# Fitting a nanobody to the helices and strands of E_1r26

This site on the target E_1r26 mixes greasy and charged chemistry: a tryptophan, a tyrosine and a proline lie among glutamates and an arginine. A binder must cover the nonpolar surface without stranding charges away from water.

Target sequence: MARPSNVKPSPHVIKSLEELREATASNRISVIVFTHPDSKRSKEIKEKLKKLAEEFPDVDIYLVDTSTNPEAREWYNITSVPTFVIEKGGEPLGEVKGPDIDKLRETLDELLARLEHHHHHH

Starting nanobody: QVQLQESGGGLVQAGGSLRLSCAASGSISSIYFMGWYRQAPGKQRELVAAIINSGITAYANSVKGRFTISRDNAANTVYLQMNSLKPEDTAVYYCNVRLKTEGFLSPGYWGQGTQVTVSS

Modelled complex:
């Protein structure tokens, strides 16, 4: 299926819970990155996320600033940043707390492998 | 550990209404998230509506303005009022409940599902 001509750059910045819920309702895997935008840790994660987006073209990555998105923080029960939430069709598939990009990559590899296996069996 | 009792599904003509209920019981120290998902044949399960303890709600775009979620915290029960039903709302509806101690990652507890069929 061809992508829309107005493909959002990844990572995409989210401004509200409503926007987030609409974005993550798709049948693609979504990674939601809860962060605080001005910390050194946040800047380092952004660079790593750009690389991750290139490695996983079938995954959408969204950035959520917890200081300006309190409803999204509450919805996902986020108690520390960074936290990565993985969803598909509005259903949670995984969560990684802390800046562990390697664990996030490992989790994505496992989830994508499961989806490929599912297609072969169904 | 958590038991869910769903009710309220059935057959209804387009334009009609149904009210789904899901009551949670058992070892429920702190229910955080209560919601409804649906799955039509050949489609992926999708979130329809959910509400958390603080009262924040979310709805699928396809049901906004027609469906209303609410909860009775004393009864640990969530309701989905479905108005102006359309044939495309036909699906099995599943209740999902999550405890605060398990976090969002946890799949939580799922009901067995209740069929909603909307005829034209």
């Amino acid at each position: 299926m061809a992508r829309p001509s107005n493909v959002k750059p990844s990572p995409h910045v989210i401004k509200s819970l409503e926007e987030l819920r609409e974005a993550t309702a798709s049948n693609r895997i979504s990674v939601i990155v809860f962060t605080h935008p001005d910390s050194k840790r946040s800047k380092e994660i952004k660079e790593k996320l750009k690389k991750l987006a290139e490695e996983f073209p079938d995954v959408d990555i969204y950035l959520v600033d917890t200081s300006t998105n309190p409803e999204a923080r509450e919805w996902y029960n986020i108690t520390s940043v960074p936290t990565f939430v993985i969803e598909k069709g509005g259903e949670p598939l995984g969560e990684v707390k802390g800046p562990d990009i390697d664990k996030l990559r490992e989790t994505l590899d496992e989830l994508l492998a499961r989806l490929e296996h599912h297609h072969h069996h169904h | 550990q958590v038991q869910l009792q769903e009710s309220g599904g059935g057959l209804v003509q387009a334009g009609g209404s149904l009210r789904l209920s899901c009551a949670a019981s058992g070892s429920i120290s702190s229910i955080y998230f209560m919601g409804w998902y649906r799955q039509a044949p050949g489609k992926q399960r999708e979130l329809v509506a959910a509400i958390i303890n603080s009262g924040i709600t979310a709805y699928a775009n396809s049901v906004k303005g027609r469906f209303t979620i609410s909860r009775d915290n004393a009864a640990n029960t969530v309701y989905l009022q479905m108005n102006s039903l359309k044939p495309e709302d036909t699906a099995v509806y599943y209740c999902n409940v999550r405890l605060k101690t398990e976090g969002f990652l946890s799949p939580g507890y799922w009901g067995q599902g209740t069929q909603v069929t909307v005829s034209s």

All structures and binding outcomes here are computed, not measured. Numbering runs sequentially along each chain, not by antibody convention. Each variant mutates the parent, the best binder so far, in its binding loops (CDRs).

## Y to M at position 32

In CDR1, Y32 hydrogen-bonds to target E74's backbone and rests against target N77. Does methionine improve affinity?

No, predicted affinity drops, and the parent stays. M32 keeps the N77 contact but loses the hydrogen bond, and binder R98 leaves target P92. These losses may matter because nothing replaces them.

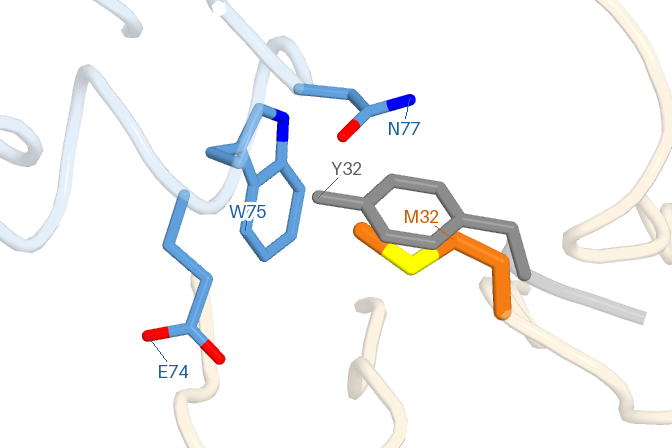
Y to M at position 32 near target E74, W75 and N77, with the old side chain gray, the new orange and target residues blue. In every panel, a dashed line is a polar contact in that particular model; the text goes by what most predictions agree on, which may be fewer bonds.

## Y to S at position 32, I to M at 51, A to M at 58

Binder Y32 contacts target E74 and N77. In CDR2, I51 grazes target W75 and A58 sits against it. Are these mutations tolerated without loss of affinity?

No, predicted affinity falls sharply, and no reliable pose emerges. Methionine may overcrowd alanine's space, but no mutation is isolated.

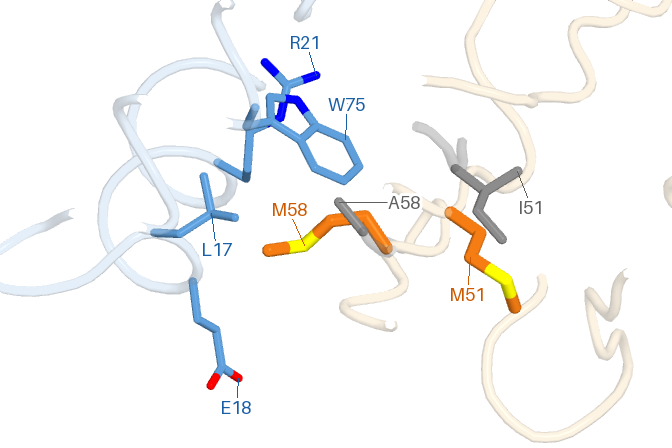
A to M at 58 and I to M at 51, near target L17, E18, R21 and W75.

## I to H at position 52, A to K at 58, L to H at 105

Binder I52 touches target E74 and, like binder A58, target W75. In CDR3, L105 covers target G94 and E95. Would these mutations be worth keeping?

No, predicted binding declines steeply, with no dependable pose. Making three nonpolar contacts polar plausibly spoils their packing.

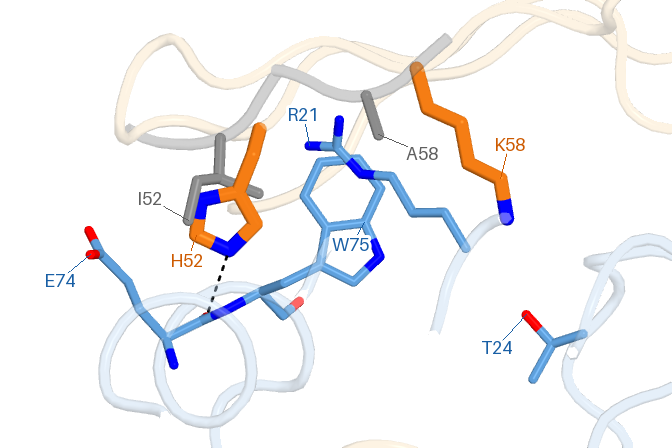
A to K at 58 and I to H at 52, near target R21, E74 and W75.

## G to S at position 108

In CDR3, G108 has no consistent target contact. Would serine make the complex more or less stable?

More stable, by prediction, so this variant becomes the parent. S108 makes no lasting contact either, leaving the gain unexplained, though serine might restrain the loop.

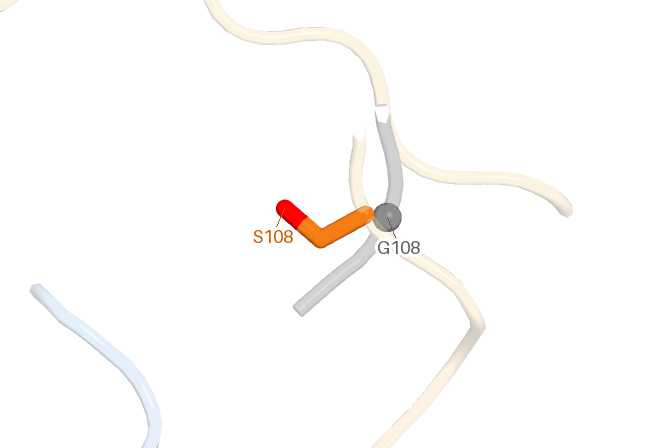
G to S at 108, with no target residue close enough to draw.

## I to F at position 52, K to R at 100, G to N at 103

Binder I52 lies against target E74 and W75. In CDR3, K100 brushes target N77, and G103 brushes target N77, E95 and K97. Should we worry about these mutations or welcome them?

Worry: binding is predicted to worsen greatly, and the pose is uncertain. Phenylalanine may be too bulky, or the loop may need its glycine.

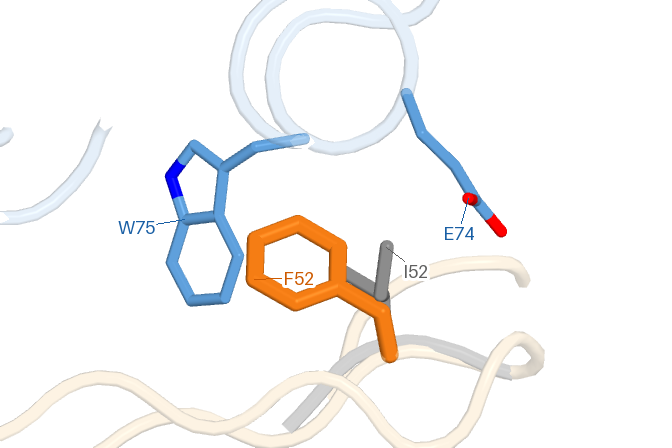
I to F at 52, laid onto the parent's pose beside target E74 and W75.

## R to M at position 98, F to H at 104, L to F at 105

All three CDR3 residues touch target P92. F104 also meets target Y76 and V85 and bonds through its backbone to target E95, while L105 covers target G94 and E95. How would binding shift?

It is predicted to weaken greatly. M98 stays on target P92, but H104 moves to target N77, I78 and E95, and F105 takes its former place. The nonpolar patch may be better filled from position 104.

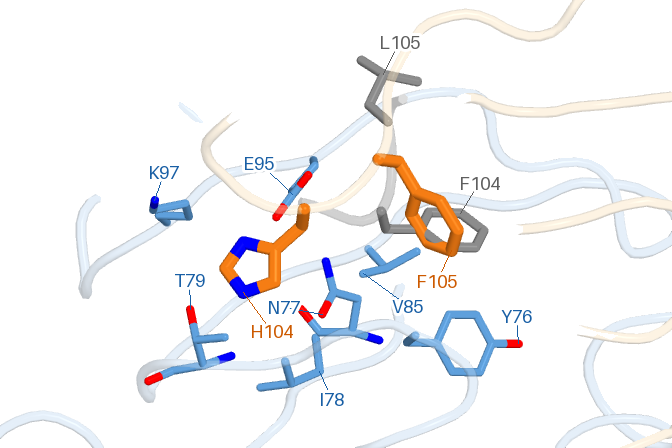
F to H at 104 and L to F at 105, near target Y76, N77, V85 and E95.

## F to G at position 33, S to L at 54, T to K at 57

CDR1's F33 leans on target W75, which CDR2's T57 only skims. Binder S54 hydrogen-bonds to target E74. Do these mutations improve affinity?

No, predicted affinity drops steeply, without a credible pose. Removing both a ring and a hydroxyl probably loosens the hold on this helix.

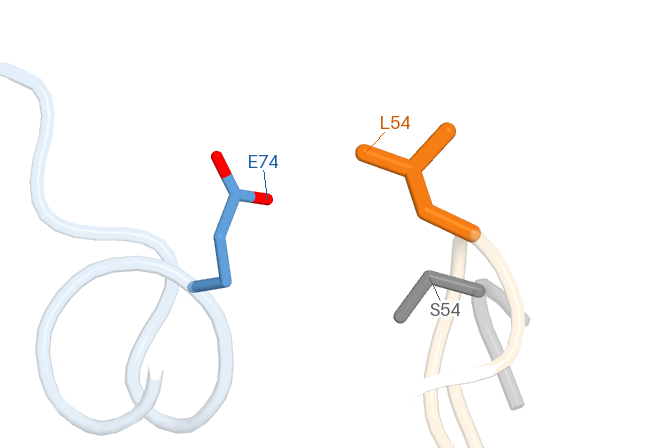
S to L at 54, beside target E74.

## Y to R at position 32, F to Y at 104, S to A at 106

Binder Y32 contacts target E74 and N77, and F104 occupies the target's Y76, V85 and P92 patch. CDR3's S106 has no regular partner. Are these mutations tolerated?

Yes, predicted affinity even improves, and all three carry forward. R32 hydrogen-bonds to the backbones of target E74 and W75. Y104 keeps the ring's packing and adds a hydrogen bond to target E87, while A106 stays unengaged. Either new bond could contribute.

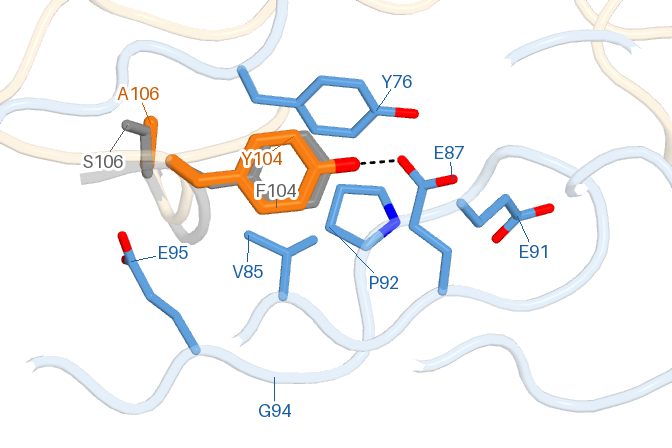
F to Y at 104 and S to A at 106, near target Y76, V85, E87 and P92.

## F to E at position 33, N to S at 53

Binder F33 rests on target W75, while CDR2's N53 has no stable contact. Would this pair be worth keeping?

No, predicted binding declines sharply. E33 forms a salt bridge with target R21 and a hydrogen bond to target W75. However, binder R32 loses its bond to target E74 and its packing on N77, and binder Y37 loses its bond to target G90. The losses may outweigh the gains in this setting.

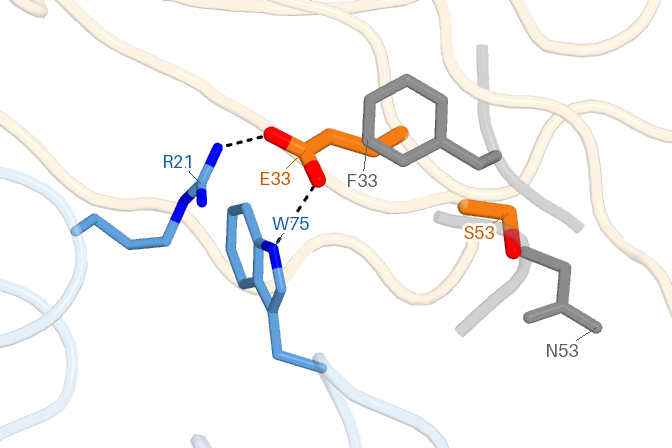
F to E at 33 and N to S at 53, with target R21 and W75.

## R to E at position 32, F to E at 33

Binder R32 holds the target backbone at E74 and W75 and touches N77, while binder F33 meets target W75. Would two glutamates make the complex more or less stable?

More stable in the model, giving a new parent. E33 again engages target R21 and W75, while E32 has no steady contact. In the binder's framework, Q44 gains target N27 and L47 gains target R21, although R45 loses its salt bridge to target E91.

Since E33 also appears in the previous variant, its value seems to depend on the accompanying mutation. Replacing the neighboring arginine may let the interface settle differently.

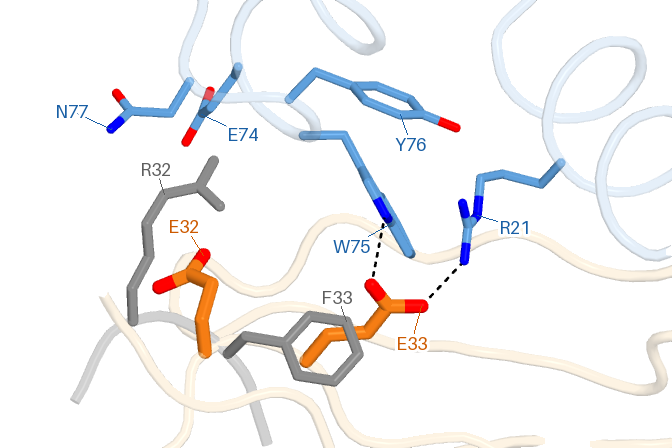
R to E at 32 and F to E at 33, near target R21, E74, W75 and N77.

## Y to R at position 59, A to N at 106

CDR2's Y59 hydrogen-bonds through its backbone to target E18, and binder A106 grazes target P92. Are these mutations cause for concern or for hope?

Concern, as binding is predicted to worsen. Despite its opposite charge, R59 hardly reaches target E18, and N106 still only skims target P92. Losing the backbone bond, along with binder Y104's bond to target R21, may explain the decline.

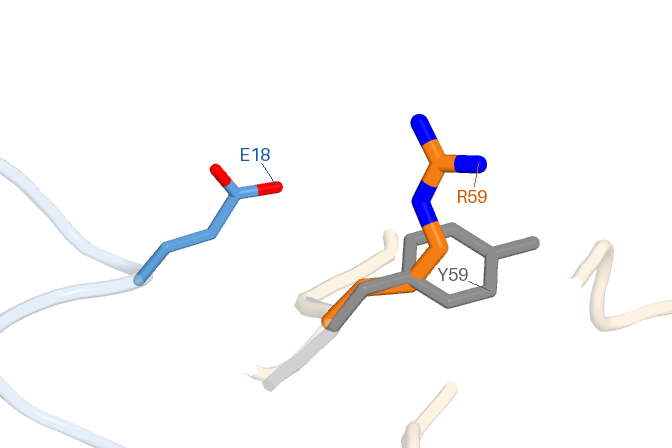
Y to R at 59, beside target E18.

## E to D at position 33, I to L at 51, I to Y at 56

Binder E33 engages target R21 and W75. In CDR2, I51 brushes target W75, and I56 covers target E71, E74 and W75. How would binding shift?

It is expected to weaken greatly, and no trustworthy pose appears. Aspartate may be too short or tyrosine too large.

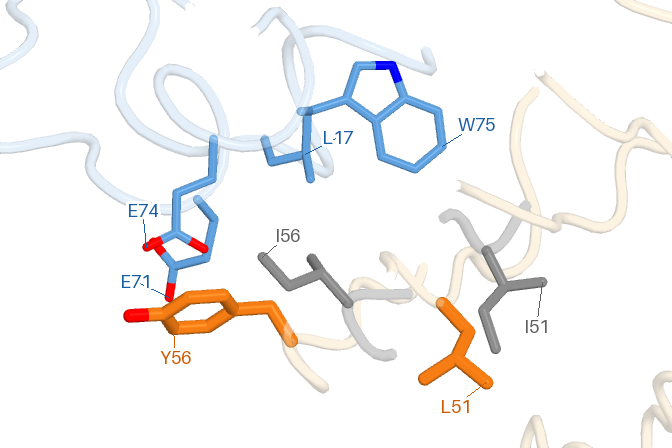
I to Y at 56 and I to L at 51, near target L17, E71, E74 and W75.

## A to S at position 50, I to V at 52, Y to F at 59

In CDR2, A50 and I52 press against target W75, I52 also meets target E74, and Y59 bonds to target E18. Do these mutations improve affinity?

No, predicted affinity drops sharply, and the pose shifts. S50 trades target W75 for a hydrogen bond to target R21, V52 loses target E74, and F59 loses target E18. Even conservative changes may together unseat this loop.

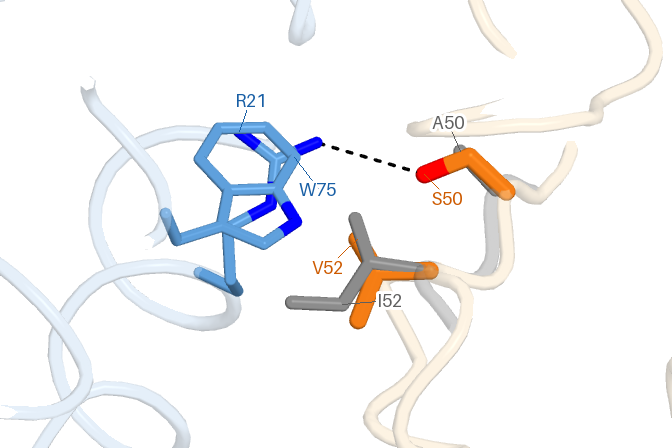
I to V at 52 and A to S at 50 near target R21 and W75, with the parent laid onto the new pose.

## A to M at position 50

Binder A50 sets its methyl group against target W75. Is methionine tolerated there?

No, much predicted affinity is lost. M50 lies against target R21 instead, binder A58 leaves target L17, and binder Q44 leaves target N27. This lone mutation suggests there is little room at position 50.

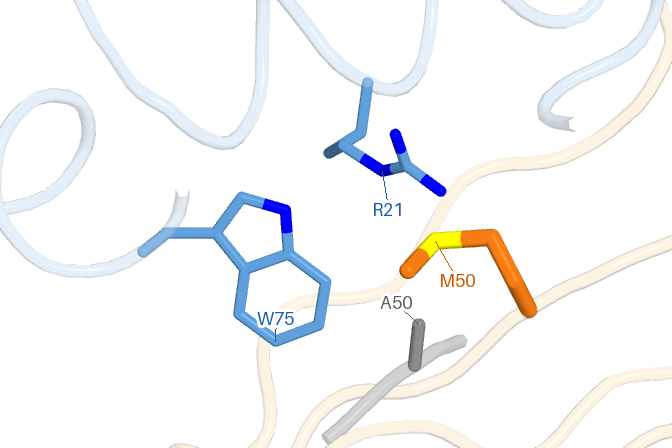
A to M at 50, near target R21 and W75.

## A to R at position 50, I to P at 56, L to I at 105

Binder A50 and I56 contact the helix carrying target W75, while binder L105 lies along target P92, L93 and G94. Would these mutations be worth adopting?

No, predicted binding declines steeply, leaving no convincing pose. Arginine may crowd and repel target R21, and proline may distort CDR2.

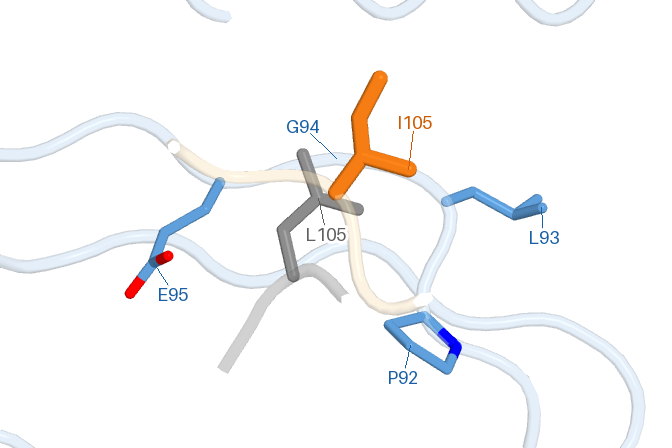
L to I at 105, laid onto the parent's pose beside target P92, L93, G94 and E95.

## S to L at position 54, Y to P at 104, S to N at 108

Binder S54 bonds to target E74, Y104 fills its patch and bonds to target R21 and E87, and S108 skims target E91 and P92. Would this complex be more or less stable?

Far less stable, by prediction, with a shifted pose. L54 disengages, P104 keeps some packing but no hydrogen bonds, and N108 remains peripheral. The lost bonds probably contribute.

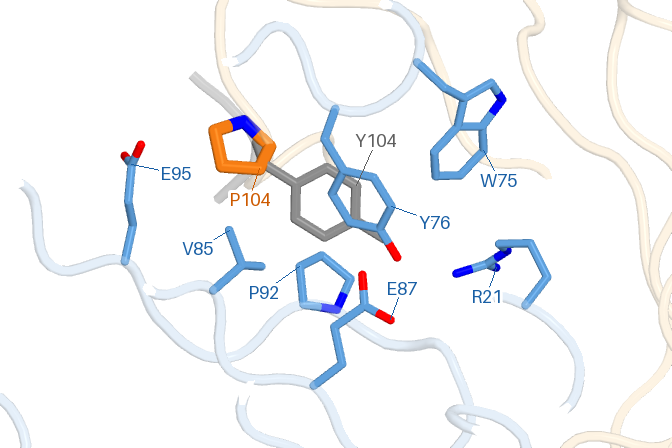
Y to P at 104, near target R21, Y76, V85, E87 and E95.

## What this target wants from a binder

The best design combines E32, E33, Y104, A106 and S108, and is predicted to bind far better than the start.

Final nanobody: QVQLQESGGGLVQAGGSLRLSCAASGSISSIEEMGWYRQAPGKQRELVAAIINSGITAYANSVKGRFTISRDNAANTVYLQMNSLKPEDTAVYYCNVRLKTEGYLAPSYWGQGTQVTVSS

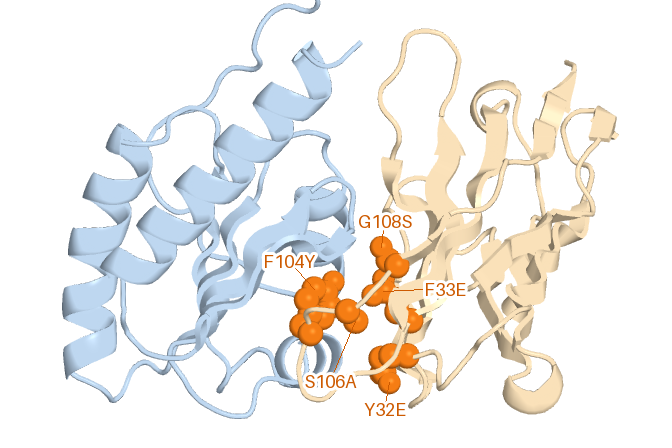
The final complex, with the target pale blue, the binder pale orange and side chains that differ from the start as orange spheres.

The predictions favor compact nonpolar packing around target W75, from binder A50, I52, I56 and A58, with S54's hydroxyl reaching target E74. Over the strands, they favor a tyrosine at binder position 104, covering target Y76, V85 and P92 while bonding to E87, with a leucine beside it at 105. Binder K64 pairs with target E18, and binder E33 with target R21, though E33 comes out ahead only alongside E32.

They disfavor bulk at position 50. Large or polar replacements at 52, 56 and 58, and histidine or proline at 104, also fare poorly, though that evidence comes only from combined mutations.